# Designing against an acid-rimmed greasy patch

Some binding sites ask for two things at once. This one has a greasy patch of aliphatic and aromatic side chains, which rewards snug nonpolar contact. Around it sit several acids, which call for positive charge or hydrogen bonds, along with a lysine that complicates any simple plan to cover the site in positive charge. A binder has to satisfy both halves with the same few helical turns.

The target is a putative restriction endonuclease domain-containing protein from Cytophagales, and the sequence here may be only one domain of it. The binder is a 90-residue minibinder that meets it with two helices. Everything below, structures and outcomes alike, comes from computer modelling, not from measurement at the bench.

Target sequence: MESVIEQLSEYELERGKPVPDTIHGIVQTNIAGELFIRYRSVYRIMSEVTLDTQPVGTTPDVLVYPTFEPDFQNRSARRSDPPLLTIEIQSPSQSLEVMVEKTAIYFHFGVKSCWVVLPSIKAVIVYTAPDTYRFFHDKDLLTDENAGIELPVDLLFA

Starting binder: QEKDKDEKDAEEFRKMMEESRKEFAEKIEEQFEEYHKNRREFRKKAGDGDSDDGSRKAKKFRREFREKIAELILKFDEEMKKAEEEARRQ

Predicted starting complex, target first:
Amino acid sequence: MESVIEQLSEYELERGKPVPDTIHGIVQTNIAGELFIRYRSVYRIMSEVTLDTQPVGTTPDVLVYPTFEPDFQNRSARRSDPPLLTIEIQSPSQSLEVMVEKTAIYFHFGVKSCWVVLPSIKAVIVYTAPDTYRFFHDKDLLTDENAGIELPVDLLFA
Amino acid sequence: QEKDKDEKDAEEFRKMMEESRKEFAEKIEEQFEEYHKNRREFRKKAGDGDSDDGSRKAKKFRREFREKIAELILKFDEEMKKAEEEARRQ
Repeated sequence: MESVIEQLSEYELERGKPVPDTIHGIVQTNIAGELFIRYRSVYRIMSEVTLDTQPVGTTPDVLVYPTFEPDFQNRSARRSDPPLLTIEIQSPSQSLEVMVEKTAIYFHFGVKSCWVVLPSIKAVIVYTAPDTYRFFHDKDLLTDENAGIELPVDLLFA
Repeated sequence: QEKDKDEKDAEEFRKMMEESRKEFAEKIEEQFEEYHKNRREFRKKAGDGDSDDGSRKAKKFRREFREKIAELILKFDEEMKKAEEEARRQ
């Protein structure tokens, strides 16, 4: 039996790839920055690193790993080990439904939490398991129990 | 006294815009919950039935969800533009 995510073609997934704009860049920087400021002692925050996900590789906007000392003599183009958390920020050309379907790819890869960020309504959907999520917006305190992260939603869209 | 009124008017406008955004986010959340409910049903049925038929129904459902969300976002954008334009005329 094939999963719902296997019903999406590689072409459909690639056509849903974000087209960055000013808002996407601001929100991505705010998220990575707030995570770095608050959690850099325990987490390694990365941007735009490609994962060896199946059926196609993915490049999340922001990735969170347990901290590690970088080895500047051993540089990898891609990672085959899952991050703790992936964060995807919606661009105007990207459909929400494709972003939601992509969370199945991340969970299958071994990611523990996936955030889907919606700048147009200043909201964040935090998945802590397949189809298990919380919706944060407005003045909410975003909480991710798998990652142990708390962030005021207002700061992400400042 | 007139300055205090202007500041109060600006504060009320901000609160109205925040409330409108909150109501819209709640509408999106409702569609999102319905989408996930139906995804769970499709997965159960796909385990029992023809994968070709299940694939077509899942694809149709995803398209309908995408169209509903796009419609809501367009309506919200129009409402925000009208409110902003009205405030600028004052």

On the target, the greasy patch includes L96, V100, I121, I125, Y127, Y133 and F135. The acids are E97, E101, D131 and D138, and the lysine is K122. In the starting binder, helix 1 lays F32 into the patch and points R39 and R43 at the acids, while helix 2 adds F65, R62 and R66. Each mutant below is compared with the working design, meaning the best one so far.

## 1. R39→G

Q: Binder residue R39, on helix 1, forms salt bridges with the target's E101 and D131. Does R39→G improve complementarity at the interface with the target?

A: No, binding is predicted to worsen, and the working design stays as it is. The model cannot place G39 with confidence. Glycine has no side chain to carry a charge, so the likely cost is the pairing with two target acids.

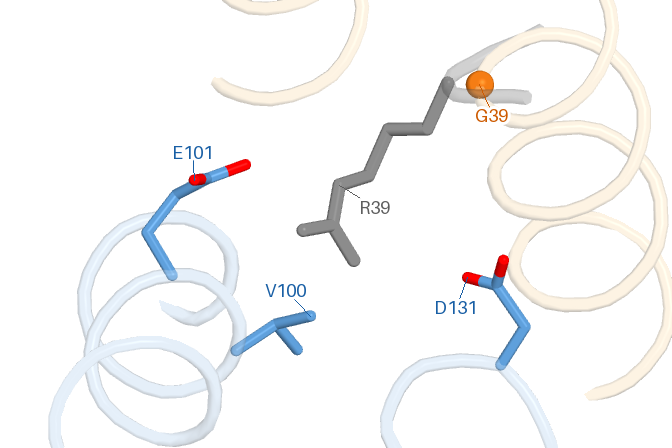
Close-up of R39→G beside the target's V100, E101 and D131, with the old side chain in gray, the new one in orange and the target's residues in blue. Here and below, any dashes link polar atoms that lie close in one sampled model; the discussion ignores those that don't recur across predictions.

## 2. G47→M

Q: G47 sits in the binder's loop between the helices and makes no lasting contact with the target. I'd be much obliged if you could tell me whether G47→M improves the affinity of this binder for the target.

A: No, the predicted affinity is steady, and the substitution is not carried forward. M47 finds no lasting contact either. A few contacts shift elsewhere: R40 gains a hydrogen bond to the backbone of D131, for instance, while F32 loses its touch on Y127. A side chain that doesn't reach the target probably has little to offer, greasy or not.

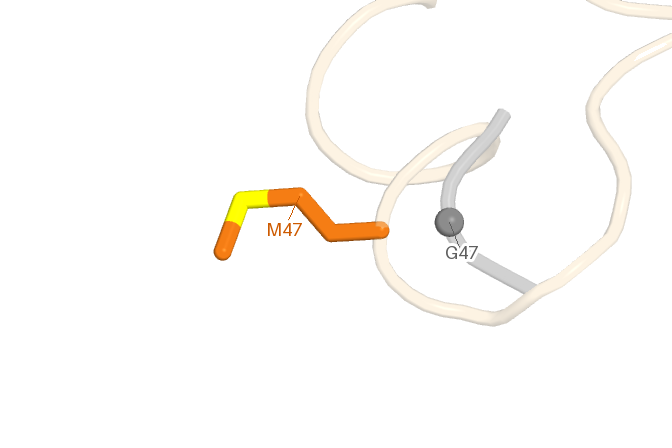
The G47→M substitution, with the old binder laid onto the new pose and no target residue close enough to be drawn.

## 3. E29→Q

Q: E29, on helix 1, lies against the target's F135. Would the E29→Q mutant be preferred over the working design for engaging the target?

A: Yes, it is predicted to bind better, and Q29 joins the working design. Q29 still lies against F135, so the direct contact is much the same. Nearby, I28 now reaches F135 and the backbone of E33 hydrogen-bonds to Y133, while F65 loses contact with L96. One plausible reason is that a neutral side chain sits more comfortably than a charged one against an aromatic ring.

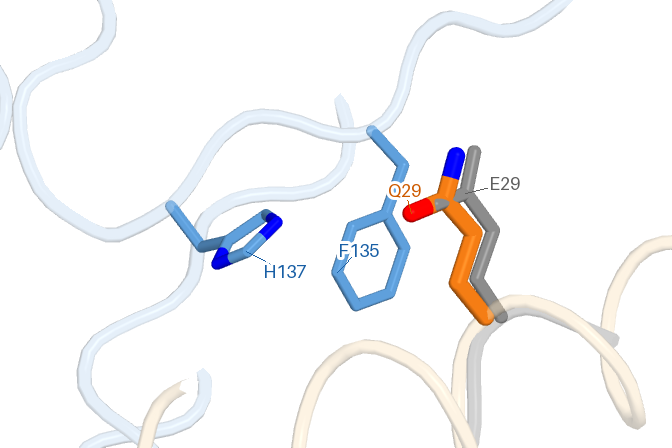
Close-up of E29→Q beside the target's F135 and H137.

## 4. I73→E

Q: I73, on helix 2, has no lasting contact with the target. Does I73→E weaken the interaction between the binder and the target?

A: No, the interaction is predicted to tighten, and E73 is carried forward. Yet E73 doesn't make lasting contact either. Elsewhere F65 regains L96, while I28 loses F135 and R66 loses S95. These mixed changes don't explain the gain. Glutamate may simply suit a position off the interface better than a greasy isoleucine does.

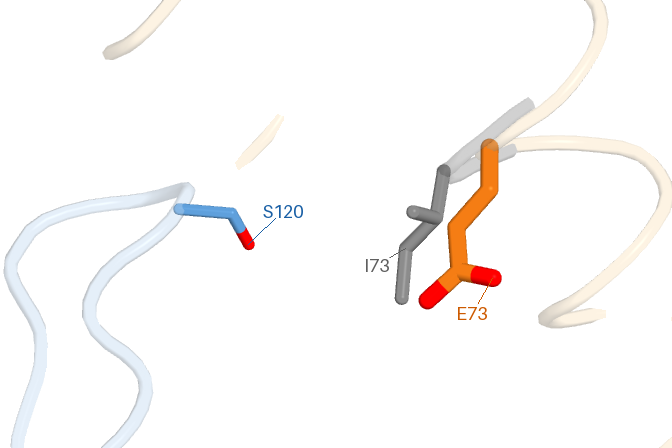
Close-up of I73→E, with the target's S120 drawn.

## 5. E18→D/K22→R/Q29→D/E33→R

Q: All four positions are on helix 1. E18 sits near the target's D138, a like charge. K22 forms a salt bridge with D138, Q29 lies against F135, and the backbone of E33 hydrogen-bonds to Y133. Could E18→D/K22→R/Q29→D/E33→R give the binder a tighter hold on the target?

A: Yes, a tighter hold is predicted, and all four substitutions enter the working design. R22 keeps the salt bridge with D138, and R33 keeps its backbone hydrogen bond. D18 now only grazes K122. D29 stays against F135 and adds hydrogen bonds to Y133 from both its side chain and its backbone. Those new polar contacts may help, but the four changes arrive together, so none can claim the credit.

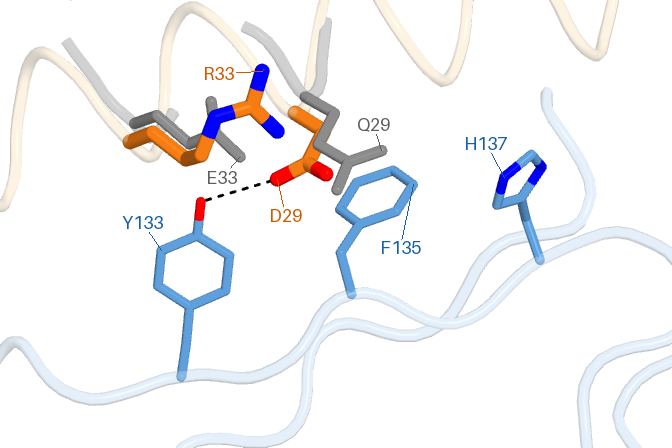
Close-up of Q29→D and E33→R, two of the four substitutions, beside the target's Y133, F135 and H137.

## 6. Y35→R

Q: Y35, on helix 1, hydrogen-bonds to the target's E101. Is the Y35→R mutant predicted to be the better binder here?

A: No, it is predicted to be far worse, and Y35 stays. The model has no reliable placement for R35. Arginine could in principle pair with an acid like E101, so charge alone doesn't account for the loss. What arginine lacks is tyrosine's aromatic ring, which may matter at this spot.

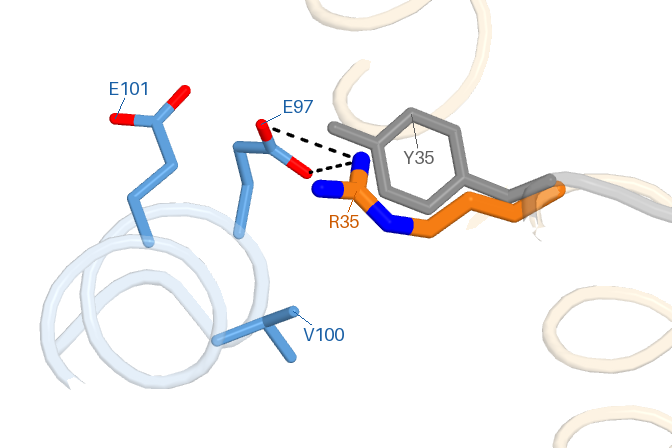
Close-up of Y35→R beside the target's E97, V100 and E101.

## 7. R62→V

Q: R62, on helix 2, forms a salt bridge with the target's E97 and also lies against E101. Does R62→V improve complementarity at the interface with the target?

A: No, binding is predicted to worsen, and R62 is kept. V62 still touches E97 but loses E101, and R39 no longer rests against D131. Valine is uncharged, so it cannot replace the salt bridge, which is the likely cost.

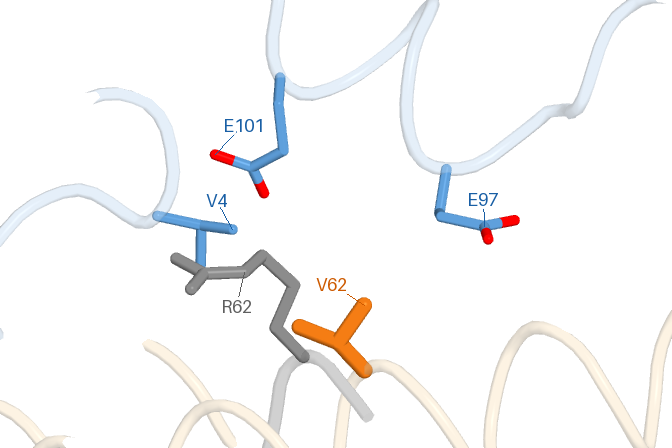
Close-up of R62→V beside the target's V4, E97 and E101.

## 8. F24→K

Q: F24, on helix 1, rests against the target's I121. I'd be much obliged if you could tell me whether F24→K improves the affinity of this binder for the target.

A: No, the predicted affinity holds steady, and F24 remains. K24 also lies against I121, perhaps through the greasy stretch of its long side chain, which would explain why so little changes. D29 loses its backbone hydrogen bond to Y133, with no clear effect on the outcome.

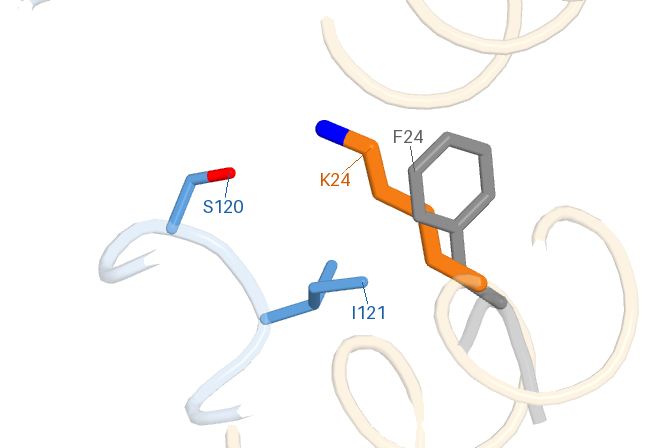
Close-up of F24→K beside the target's S120 and I121.

## 9. F65→G

Q: F65, on helix 2, lies against the target's E97, close to the greasy patch. Would the F65→G mutant be preferred over the working design for engaging the target?

A: No, the working design is predicted to bind far better, so F65 stays. G65 makes no lasting contact. Y35 also loses its hydrogen bond to E101, and R62 loses its touch on the same acid. Removing a large aromatic side chain probably leaves a gap that glycine cannot fill.

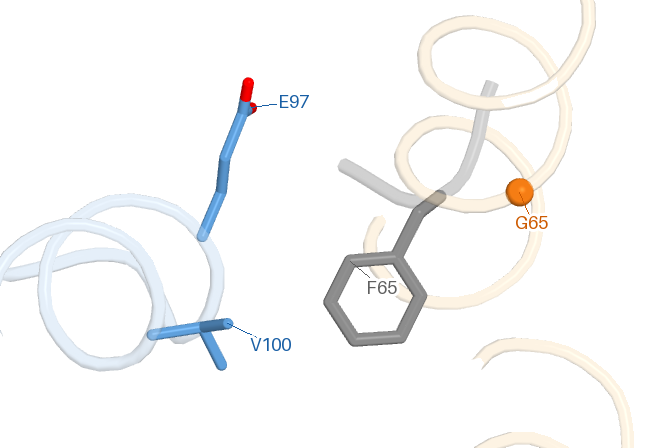
Close-up of F65→G beside the target's E97 and V100.

## 10. E26→D/R39→Y/R43→S/I69→V

Q: On helix 1, E26 only grazes the target's H137, R39 forms salt bridges with E101 and D131, and R43 forms one with D131. On helix 2, I69 rests against L96. Does E26→D/R39→Y/R43→S/I69→V weaken the interaction between the binder and the target?

A: Yes, it is predicted to weaken the interaction greatly, and none of the four is kept. D26 gains a hydrogen bond to H137, and V69 still meets L96. Y39 touches D131 without a salt bridge, while S43 has no lasting contact. D29 and Y35 lose their hydrogen bonds too. Losing two positive charges beside the target's acids is a likely cause, though the four changes cannot be separated here.

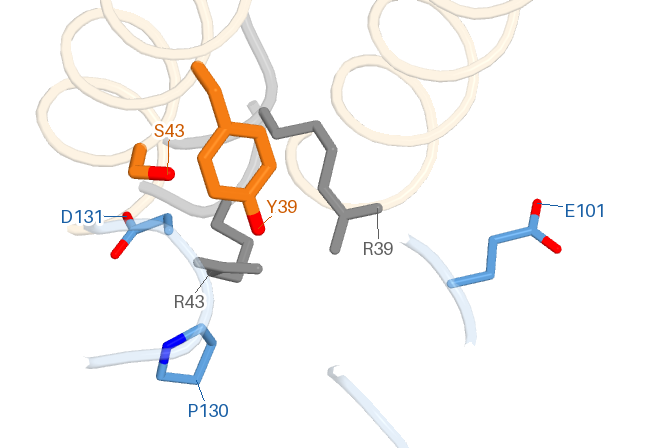
Close-up of R39→Y and R43→S, two of the four substitutions, beside the target's E101, P130 and D131.

## 11. R21→Y

Q: R21, on helix 1, hydrogen-bonds to the backbone of the target's S120 and lies against I121 and K122, though K122 carries a like charge. Could R21→Y give the binder a tighter hold on the target?

A: No, a looser hold is predicted, and R21 stays. Y21 keeps only the contact with K122, and R22 no longer rests against D138. Relieving the like charge isn't enough. The lost hydrogen bond to S120 may outweigh it.

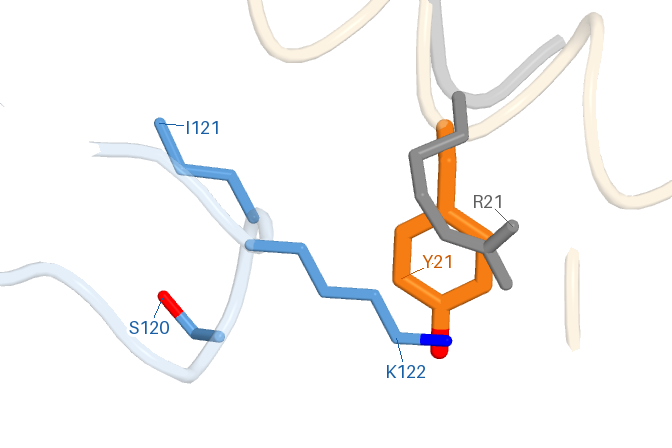
Close-up of R21→Y beside the target's S120, I121 and K122, with the old binder laid onto the new pose.

## 12. R62→Y

Q: R62 is still the residue that pairs with the target's E97 and lies against E101. Is the R62→Y mutant predicted to be the better binder here?

A: No, it is predicted to be far worse, and R62 stays again. Y62 only brushes E97. The hydrogen bond from Y35 to E101 and the salt bridge from R39 to E101 disappear as well. Like valine, tyrosine is uncharged and cannot restore the salt bridge with E97, and its extra size doesn't make up for that.

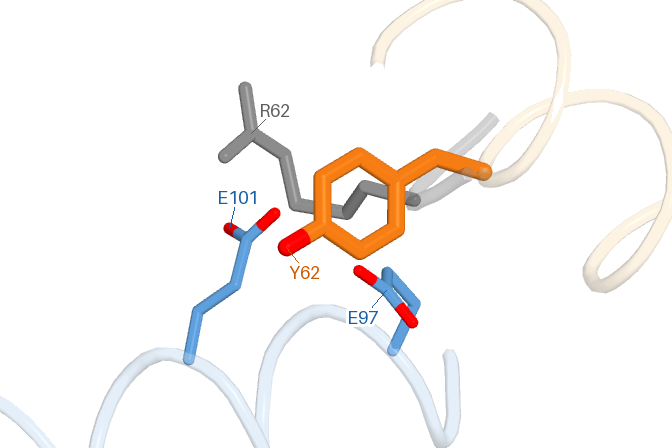
Close-up of R62→Y beside the target's E97 and E101.

## 13. A25→H

Q: A25, on helix 1, fits against the target's I121, F135 and H137. Does A25→H improve complementarity at the interface with the target?

A: No, binding is predicted to worsen greatly, and A25 is kept. H25 does gain hydrogen bonds, to H137 and to the backbone of I121. But R21 loses its hydrogen bond to S120 and its contacts with I121 and K122. Histidine is much larger than alanine, and its bulk may disturb the neighboring contacts.

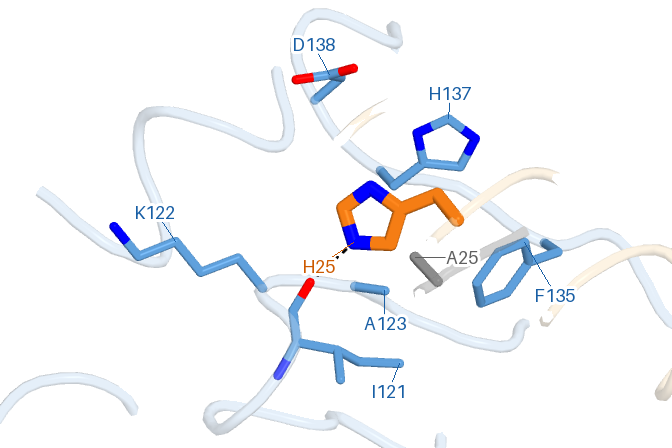
Close-up of A25→H beside the target's I121, K122, A123, F135, H137 and D138.

## 14. F65→I

Q: F65 still lies against the target's E97. I'd be much obliged if you could tell me whether F65→I improves the affinity of this binder for the target.

A: No, the predicted affinity drops, though less severely than with glycine, and F65 stays. I65 makes no lasting contact, and the bonds from Y35 and R39 to E101 are lost. Isoleucine is greasy but smaller than phenylalanine and not aromatic, so it probably fills the space only in part.

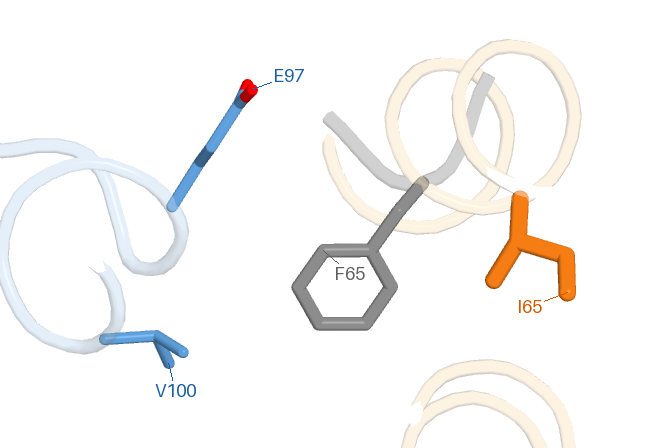
Close-up of F65→I beside the target's E97 and V100.

## 15. F32→L

Q: F32, on helix 1, lies against the target's L96, V100, I125 and Y133, in the heart of the greasy patch. Would the F32→L mutant be preferred over the working design for engaging the target?

A: Yes, it is predicted to bind better, and L32 enters the working design. L32 keeps I125 and Y133, gains F135, and gives up L96 and V100. The contact list alone doesn't explain the gain. Leucine is smaller but still greasy, so it may simply fit this part of the patch better.

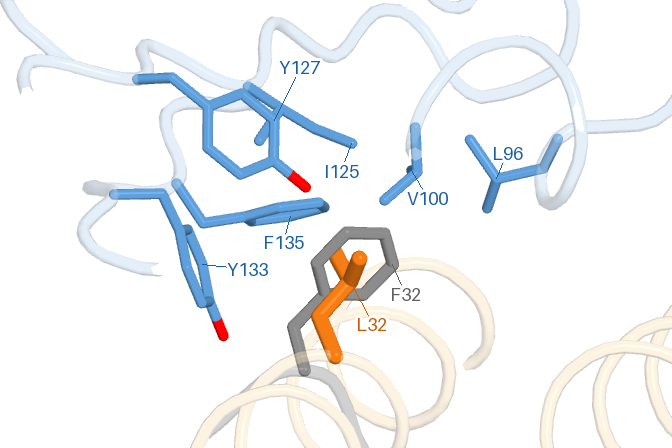
Close-up of F32→L beside the target's L96, V100, I125, Y127, Y133 and F135.

## The overall best

The F32→L mutant is the best design overall, and its predicted improvement over the starting binder is large. It differs from the start by E18→D, K22→R, E29→D, F32→L, E33→R and I73→E.

Final binder: QEKDKDEKDAEEFRKMMDESRREFAEKIDEQLREYHKNRREFRKKAGDGDSDDGSRKAKKFRREFREKIAELELKFDEEMKKAEEEARRQ

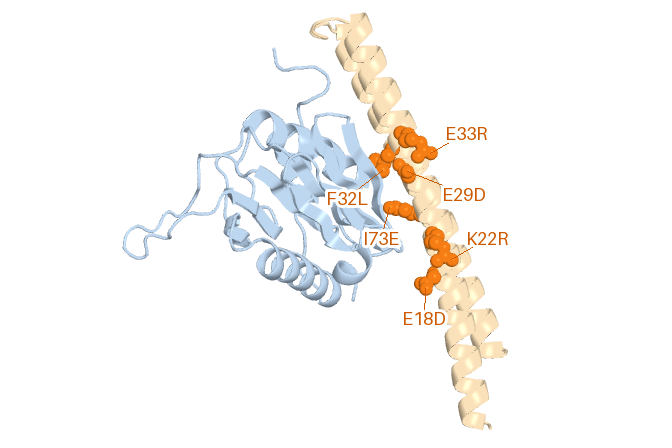
The whole final complex, with the target in pale blue, the binder in pale orange and the side chains that differ from the start as orange spheres.

## What this target wants from a binder

The predictions favor positive charge facing the target's acids. R62 pairs with E97, and both uncharged replacements cost binding. R39 pairs with E101 and D131, and losing it alone is harmful. R43 also pairs with D131, but it is only tested alongside other changes, so its own weight is unclear. Positive charge isn't a universal answer, though: at position 35 the predictions favor tyrosine over arginine.

The greasy contacts depend on size. Position 65 favors phenylalanine over isoleucine, and isoleucine over glycine. Position 32 favors leucine over phenylalanine, so bigger isn't always better. Position 25 favors small alanine over histidine, even though histidine adds hydrogen bonds. Position 24 tolerates either phenylalanine or lysine.

Near Y133 and F135, position 29 favors glutamine over glutamate. Aspartate there belongs to a successful group of four, so its own share is unknown. Position 21 favors arginine over tyrosine, despite nearby K122.

Away from the contacts, glutamate is favored over isoleucine at position 73, while methionine in the loop at 47 brings nothing. Against this target, then, the predictions advise keeping the arginines that face acids, matching greasy side chains to the space available, and avoiding bulk where the helix already sits close.